# A nanobody against the Listeria head-tail adaptor protein

An aspartate sits on a beta strand of the Listeria head-tail adaptor protein, with a lysine nearby and an isoleucine two places away on either side. This mix of charged and greasy side chains is the target site for a 121-residue nanobody.

Target sequence: MQKVNHDYFNDGVLYYGALKTVRDDNRKRSEDVFIEQGKLFYQEMSVREQDYMLVNAIGGNLTLKIKTPYRKEAQVYQKVKIGTDIYDVITIDPDRNIRLFWYLEKSGDDNE

Starting nanobody: EVQLVESGGGVVQPGGSLRLSCAASGFTLSKHSTYWYRQAAGIERELIARILSKGATLYVDSVKGRFTISRDNSENTMYLQMNSLRAEDTGLYYCAKDRVSNNGFTVSLIWGQGTLVTVSS

Folding the sequences together gives this model.
């Protein structure tokens, strides 16, 4: 039997970062602008009805709730990449500076 | 064709206010994440504010409490209300729309032309 810790972050690695462009002189340009600013191990959390209600009240569409270790600098980032998926950060709840709960919205496809 | 057109820039004294507009065409603002960036001389464009499809906002610390992002879905227009302007707020202000690639690995931005804000006495 493996050792199990309730606060272990065993589901994988996320990359967090912001949308930033390199310097150029062209004002109308489409380019890859996600700048990874850190990574964290995470654990996926069950989403409760209360979570949907809270997130919807602030204008989010909750598709994934995760938990990570506490990082002070992580709280300002816009995007999270997990595997092949990119998410917008709706909000982050710093639980007594012990851990972070991230409320994520899967980024949309531009095919509309 | 997706297009974003900024307007409302100008010259204003420190402590003053401006309201920038971003008129969108070729897509529906309320179905996408959209952003305000600014670029001061000698530095790269920086995110200053974002609004998600259902309205959740994010602001960088340097503008929090002074700038407000909003949108009017009936006019398909995003706004940036800028209050308590400072000399360091001078720069070109751009609106942008993200695009996430079909495989989910990359994000790119589609930009407007920018509108100049000058804060000086």
């Amino acid at each position: 039997m493996q050792k199990v810790n309730h606060d272990y972050f065993n589901d994988g690695v996320l990359y967090y970062g912001a949308l930033k462009t390199v310097r150029d002189d062209n004002r109308k340009r489409s380019e890859d602008v996600f700048i990874e600013q850190g990574k964290l191990f995470y654990q996926e959390m069950s989403v409760r009805e209360q979570d949907y209600m809270l997130v919807n009240a602030i204008g989010g569409n909750l598709t994934l709730k995760i938990k990570t270790p506490y990082r002070k600098e992580a709280q300002v980032y816009q995007k999270v990449k997990i595997g092949t998926d990119i998410y917008d950060v709706i909000t982050i709840d710093p639980d007594r500076n012990i851990r972070l709960f991230w409320y994520l919205e899967k980024s949309g496809d531009d095919n509309e | 064709e997706v297009q974003l057109v900024e307007s409302g820039g100008g010259v204003v004294q420190p402590g003053g206010s401006l309201r920038l507009s971003c008129a969108a065409s070729g897509f529906t603002l309320s179905k996408h994440s959209t952003y305000w960036y600014r670029q001061a001389a000698g530095i790269e464009r920086e995110l200053i504010a974002r609004i998600l499809s259902k309205g959740a906002t994010l602001y960088v610390d340097s503008v929090k409490g002074r700038f407000t992002i909003s949108r009017d879905n009936s006019e398909n227009t995003m706004y940036l209300q800028m209050n308590s302007l400072r000399a360091e707020d001078t720069g070109l202000y751009y609106c942008a729309k993200d695009r996430v690639s079909n495989n989910g690995f990359t994000v790119s931005l589609i930009w407007g032309q920018g509108t100049l804000v000058t804060v000086s006495s």

The structures and binding effects described here are all predicted by computation, and none is measured in a laboratory. Residues are numbered sequentially along each chain, without an antibody numbering scheme, which makes that aspartate target Asp88. Each mutant is compared with the reference, meaning the best design so far, beginning with the starting nanobody.

## The CDR3 tip and the target's tail

Does V100Y/N102Y make this nanobody a better binder? No, it is predicted to be a worse one, and the starting design stays. In CDR3, Val100 grazes target Ile86 and the C-terminal tail, while Asn102 brushes target Asp109 and Asn111. Tyr100 rests against target Ser107 and Gly108, but Tyr102 finds no lasting partner. The rings seem to add bulk without much useful contact.

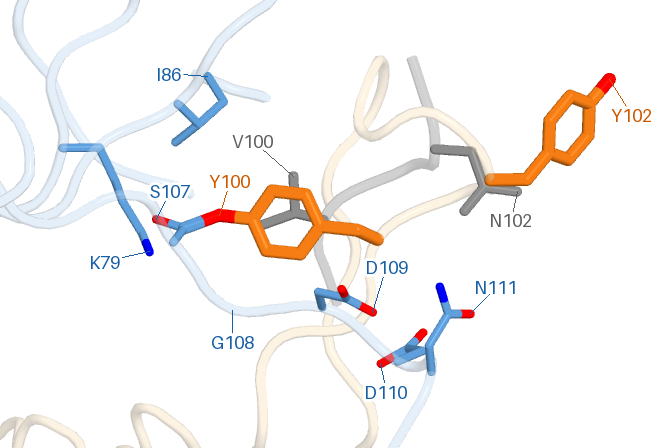
V100Y/N102Y near target Ile86 and Ser107 to Asn111, with old side chains gray, new ones orange and target residues blue. Only one of the repeated predictions is pictured each time, with dashes for its possible hydrogen bonds; only those that persist from model to model count as bonds in the text.

Should we expect N102Q/G104T to leave binding intact, or change it? Expect a large change for the better, which makes this mutant the reference. The pose shifts, and binder Gln102 lies against target Ile86 and Asp109, hydrogen-bonding to the backbone of Ile86 and Ser107. Its own backbone bonds to Asp109, and binder Val100 gains a backbone pairing with target Asp110. Thr104 loses the glycine's faint contact with target Thr84 and Ile86. Glutamine's extra methylene plausibly brings its amide within reach of the target backbone, though the edits are not tested separately.

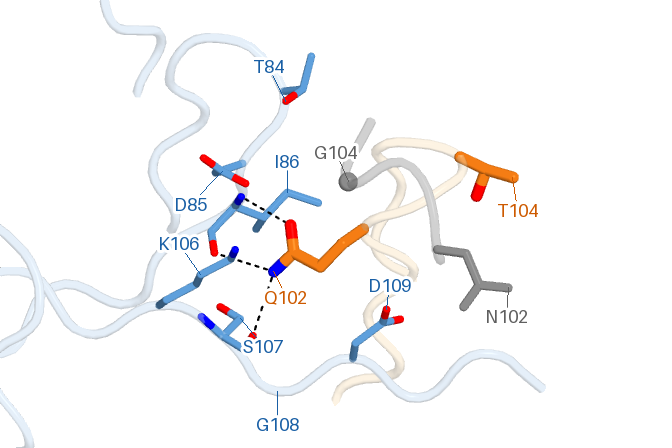
N102Q/G104T beside target Thr84, Ile86, Ser107 and Asp109.

How does N103R/F105G alter the interaction with the target? The predicted interaction is enhanced, and both edits join the reference. Binder residue 103 trades light contact with target Asp109 and Asn111 for light contact with Thr84. Gly105 keeps a backbone hydrogen bond to target Lys81 but gives up the phenylalanine's packing there and along Gly83 to Ile86. Elsewhere, binder Leu52 reaches target Glu105, and binder Val107 exchanges target Ile86 for Phe34. These contacts do not readily explain the gain.

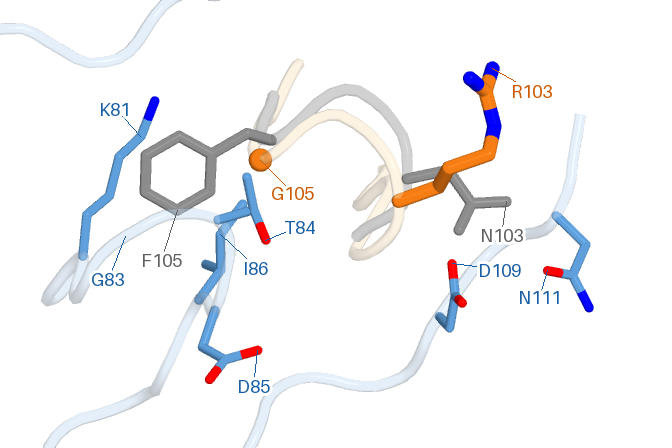
N103R/F105G with target Lys81, Gly83 to Ile86, Asp109 and Asn111.

Does V100S/Q102N improve or worsen binding? It greatly worsens predicted binding, so the reference stands. Ser100 loses the valine's packing against target Ile86 and Ser107 and its backbone bonds to Asp110. Asn102 merely skims target Thr84, without the glutamine's hydrogen bonds, and the pose moves. Both smaller side chains probably fall short of holding the target's strand and tail together.

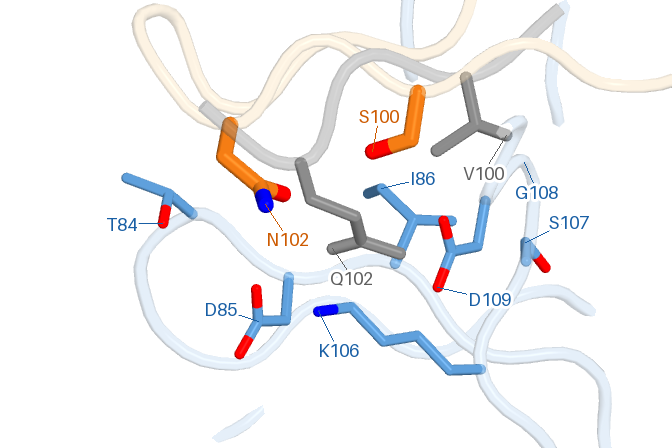
V100S/Q102N among target Thr84 to Ile86 and Lys106 to Asp109.

## The target's strand face

Does L52P/L109V leave binding unchanged? No, computed binding drops sharply, and neither edit is kept. In CDR2, Leu52 covers target Asp88, Ile90 and Glu105, whereas Pro52 holds no stable contact, and neighboring Ser53 loses its hydrogen bond to Glu105. Binder Val109 still meets target Leu19, as the leucine does. Proline is the likelier culprit, since it both shortens the side chain and constrains the backbone.

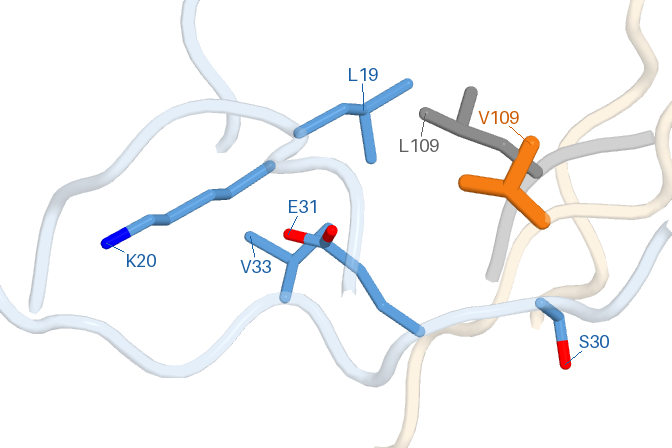
L109V near target Leu19, Lys20 and Val33.

Does Y35I/S53N make a better binder? No, the prediction is a worse one, and the mutant is set aside. Binder Tyr35 lightly meets target Leu19, Gln78, Lys79 and Asp88, while Ile35 engages none of them steadily. Asn53 only brushes target Glu105, where serine forms a hydrogen bond. Bonds from binder Ser33 to target Asp88 and binder Tyr37 to target Gln78 also vanish, suggesting a disturbed polar network.

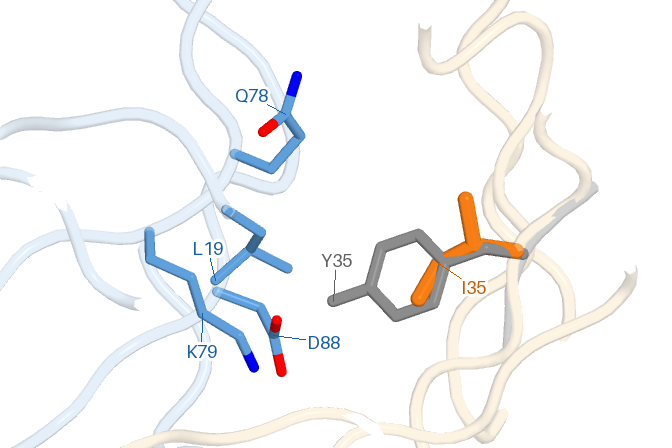
Y35I facing target Leu19, Gln78, Lys79 and Asp88.

Should we expect S33I/R50S to preserve binding, or change it? Expect it to become far worse, so the reference holds. In CDR1, Ile33 replaces a hydrogen bond to target Asp88 with nonpolar contact against Asp88 and Lys79. In CDR2, Ser50 bonds to target Gln78, whereas the long arginine reaches the backbone of Val89. The pose shifts. Covering charges with hydrocarbon and losing a backbone anchor could both contribute.

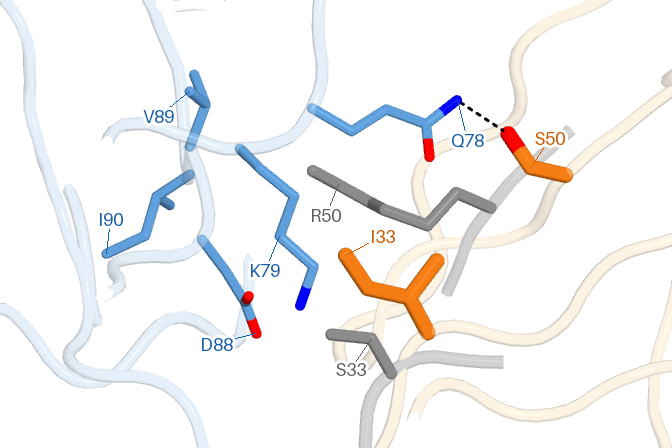
S33I/R50S over target Gln78, Lys79, Asp88 and Val89.

## The CDR3 flanks and the neighboring loops

How does V100L/V107N alter the interaction? The modelled interaction is greatly diminished, and the valines stay. Leu100 only grazes target Ile86 and Asp110, losing the backbone pairing. Binder Val107 nestles against target Leu19 and Phe34 and makes backbone bonds with Asp32 and Val33, but Asn107 just leans on Ile86 in a shifted pose. Compact, beta-branched valine may suit both the greasy surfaces and an extended backbone.

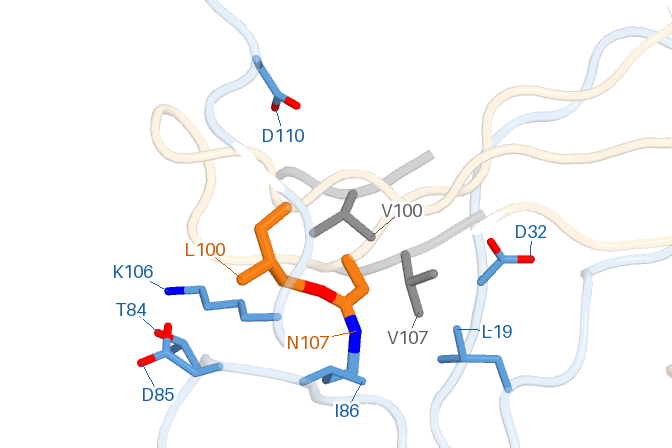
V100L/V107N with target Leu19, Asp32, Ile86 and Asp110.

Can we tell whether S33Y/S108D improves or worsens binding? It is predicted to worsen it, and is not carried forward. Tyr33 lies across target Asp88 and Glu105 without the serine's hydrogen bond. Binder Asp108, like the serine it replaces, scarcely reaches target Glu31 and Val33. An acid near Glu31 may be unwelcome, and binder Tyr37 and Leu47 also let go of target Gln78.

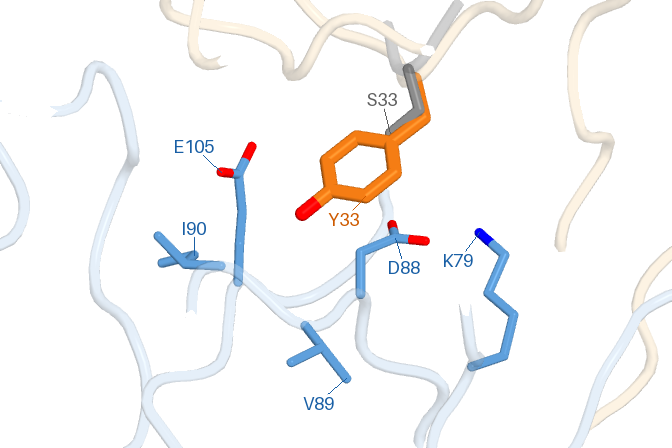
S33Y beside target Lys79, Asp88 and Glu105.

Does V100H/V107Q leave binding unchanged? No, predicted binding falls steeply, and the reference remains. His100 hovers along the target's tail without the backbone bonds to Asp110. Gln107 touches target Ile86 but abandons Leu19 and Asp32 to Phe34, and the pose changes. This again suggests that larger or more polar side chains fit poorly where the valines sit.

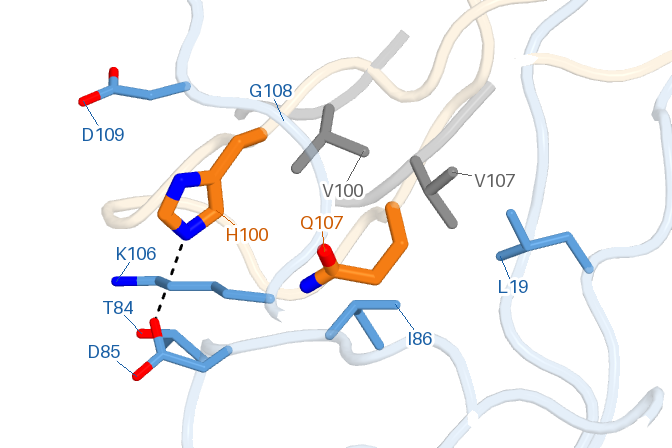
V100H/V107Q near target Leu19, Ile86, Gly108 and Asp109.

Does K54V/S101G make the nanobody a better binder? No, it is computed to be a worse one, and both edits are dropped. Val54 keeps the lysine's contacts with the target's Gly59 to Asn61 loop, and Gly101, like serine, stays at the fringe of target Ile86 and Asp109. These local contacts offer little explanation. Farther away, the binder loses its hold on target Gln78 while gaining a bond to the Val76 backbone.

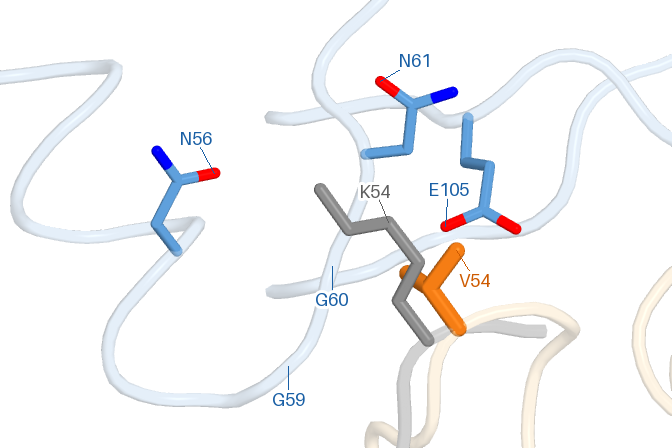
K54V against target Gly59, Gly60 and Asn61.

## The charged patch at target Lys79 and Asp88

Should we expect S33N/D98Y to leave binding intact, or change it? Expect a large change for the worse, and the mutant goes no further. In the reference, binder Ser33 bonds to target Asp88, and binder Asp98 forms a salt bridge with target Lys79. The mutant cannot be placed reliably on the target, so its contacts are unknown. Losing the charge pair is one possible cause.

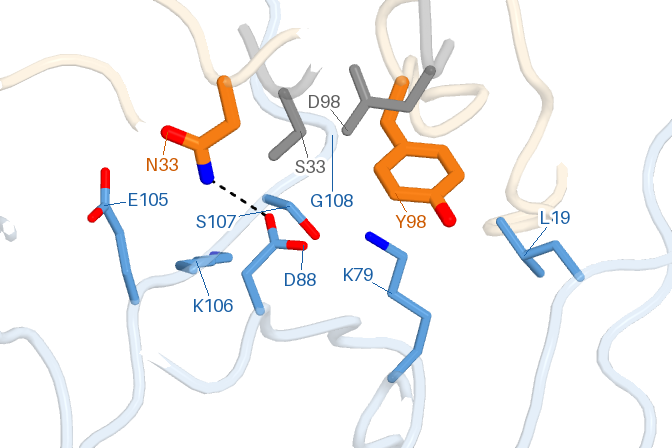
S33N/D98Y with target Leu19, Lys79, Asp88 and Glu105.

What does D98Y/S108Y do to the interaction? The predicted interaction is much diminished, so the reference is kept. Tyr98 presses against target Leu19 and Lys79 but cannot replace the salt bridge. Tyr108 gains a hydrogen bond to target Glu112, where serine only skirts Glu31 and Val33. The pose shifts, and binder Tyr37 and Arg45 leave target Thr21. Both mutants carrying D98Y fare badly, which suggests that Lys79 favors an acidic partner.

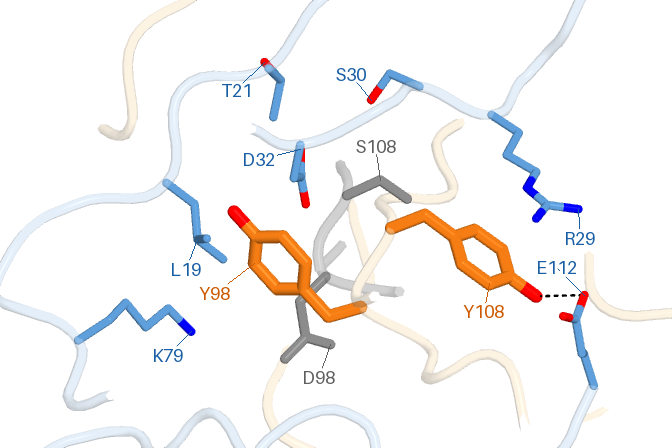
D98Y/S108Y near target Leu19, Thr21, Lys79 and Glu112.

Does S33I/Y59N improve or worsen binding? It worsens modelled binding greatly, and neither edit is retained. Ile33 sits against target Asp88 and Glu105 without the serine's hydrogen bond, and the pose moves. Binder residue 59 has no lasting target contact as either tyrosine or asparagine. Suspicion falls on placing isoleucine beside acids, although Y59N could act through the nanobody's own fold.

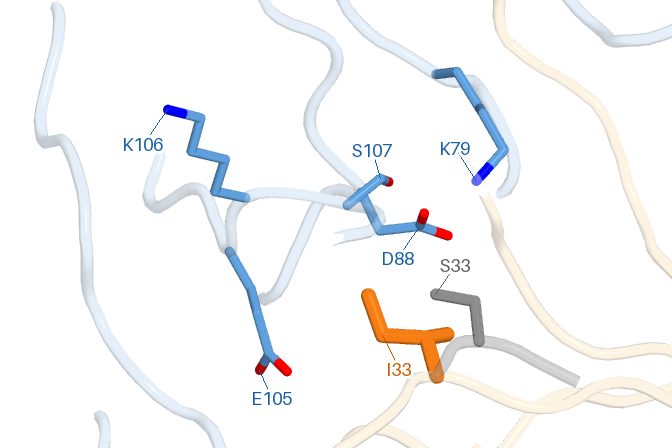
S33I beside target Lys79, Asp88 and Glu105.

Does S33E/R99N leave binding unchanged? Yes, predicted binding is about the same, so the reference is not replaced. Glu33 trades the hydrogen bond to target Asp88 for a salt bridge with Lys79, while bringing its negative charge close to Asp88. Attraction and repulsion may roughly cancel. Binder Asn99 rests on target Asp110, as the arginine does.

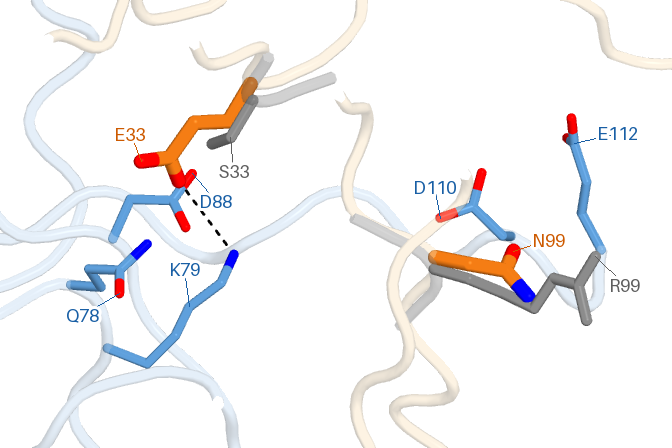
S33E/R99N with target Lys79, Asp88 and Asp110.

Does S33A/S101R make a better binder? Yes, it is predicted to, and this mutant becomes the reference. Arg101 forms a salt bridge with target Glu31, whereas serine only grazes Ile86 and Asp109. Ala33 gives up the hydrogen bond and sits lightly by target Lys79 and Asp88. Elsewhere, binder Leu47 moves from target Gln78 to Tyr77, and binder Arg50 adds a bond to the backbone of target Val76. The new charge pair is a plausible source of the gain, but alanine may contribute too.

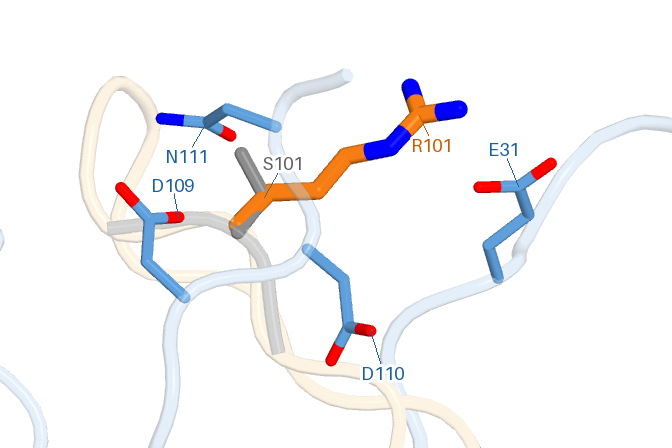
S101R with target Glu31 and Asp109 to Asn111.

Should we expect A33N/R103S to preserve binding, or change it? Expect it to become far worse, leaving the reference in place. Asn33 makes a hydrogen bond to target Asp88 that alanine cannot, and Ser103, like the arginine, has only glancing contact around target Thr84. However, binder His32, Tyr37 and Leu52 lose their packing against target Gly108, Thr21 and Glu105, respectively. The added bond may come at the cost of the surrounding fit.

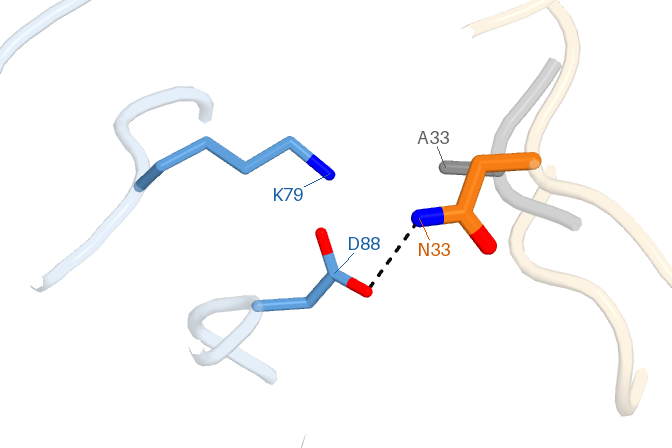
A33N facing target Lys79 and Asp88.

## The whole interface

The best design of the series carries S33A/S101R/N102Q/N103R/G104T/F105G. It is predicted to bind far better than the starting nanobody, and its interface is modelled with confidence.

Final nanobody: EVQLVESGGGVVQPGGSLRLSCAASGFTLSKHATYWYRQAAGIERELIARILSKGATLYVDSVKGRFTISRDNSENTMYLQMNSLRAEDTGLYYCAKDRVRQRTGTVSLIWGQGTLVTVSS

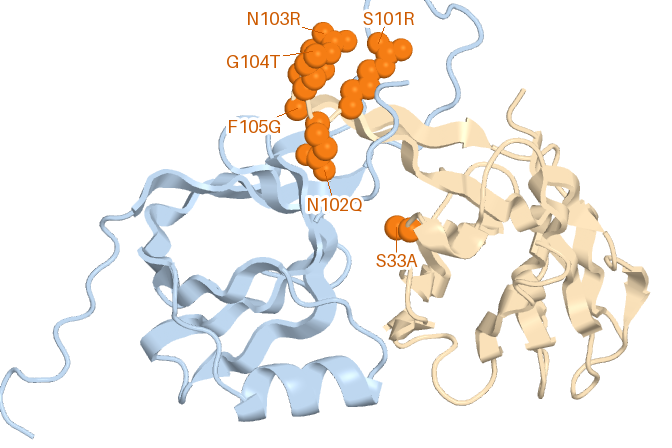
The final complex, with the target pale blue, the binder pale orange and side chains that differ from the start as orange spheres.

## What this target wants from a binder

Because every mutant pairs two edits, preferences at single positions are inferences. The predictions favor a CDR3 that bonds to the target's backbone. Valine at binder position 100 pairs with target Asp110, glutamine at 102 links target Ile86 and Ser107, and valine at 107 pairs with target Val33 while covering Leu19. They also favor complementary charges, with binder Asp98 facing target Lys79 and binder Arg101 facing target Glu31. Binder position 105 needs no aromatic ring.

Across the strand face, the favored binder keeps a long Arg50 to reach the target backbone, a hydrophobic Leu52 over target Ile90, and a small, polar Ser53 beside target Glu105. Opposite target Asp88, alanine or serine suits binder position 33, and glutamate appears tolerable. A hydrogen bond there is neither required nor sufficient.

The predictions argue against isoleucine, tyrosine or asparagine at binder position 33, proline at 52, tyrosine at 98, shortening Gln102, and replacing Val100 or Val107 with larger or more polar side chains.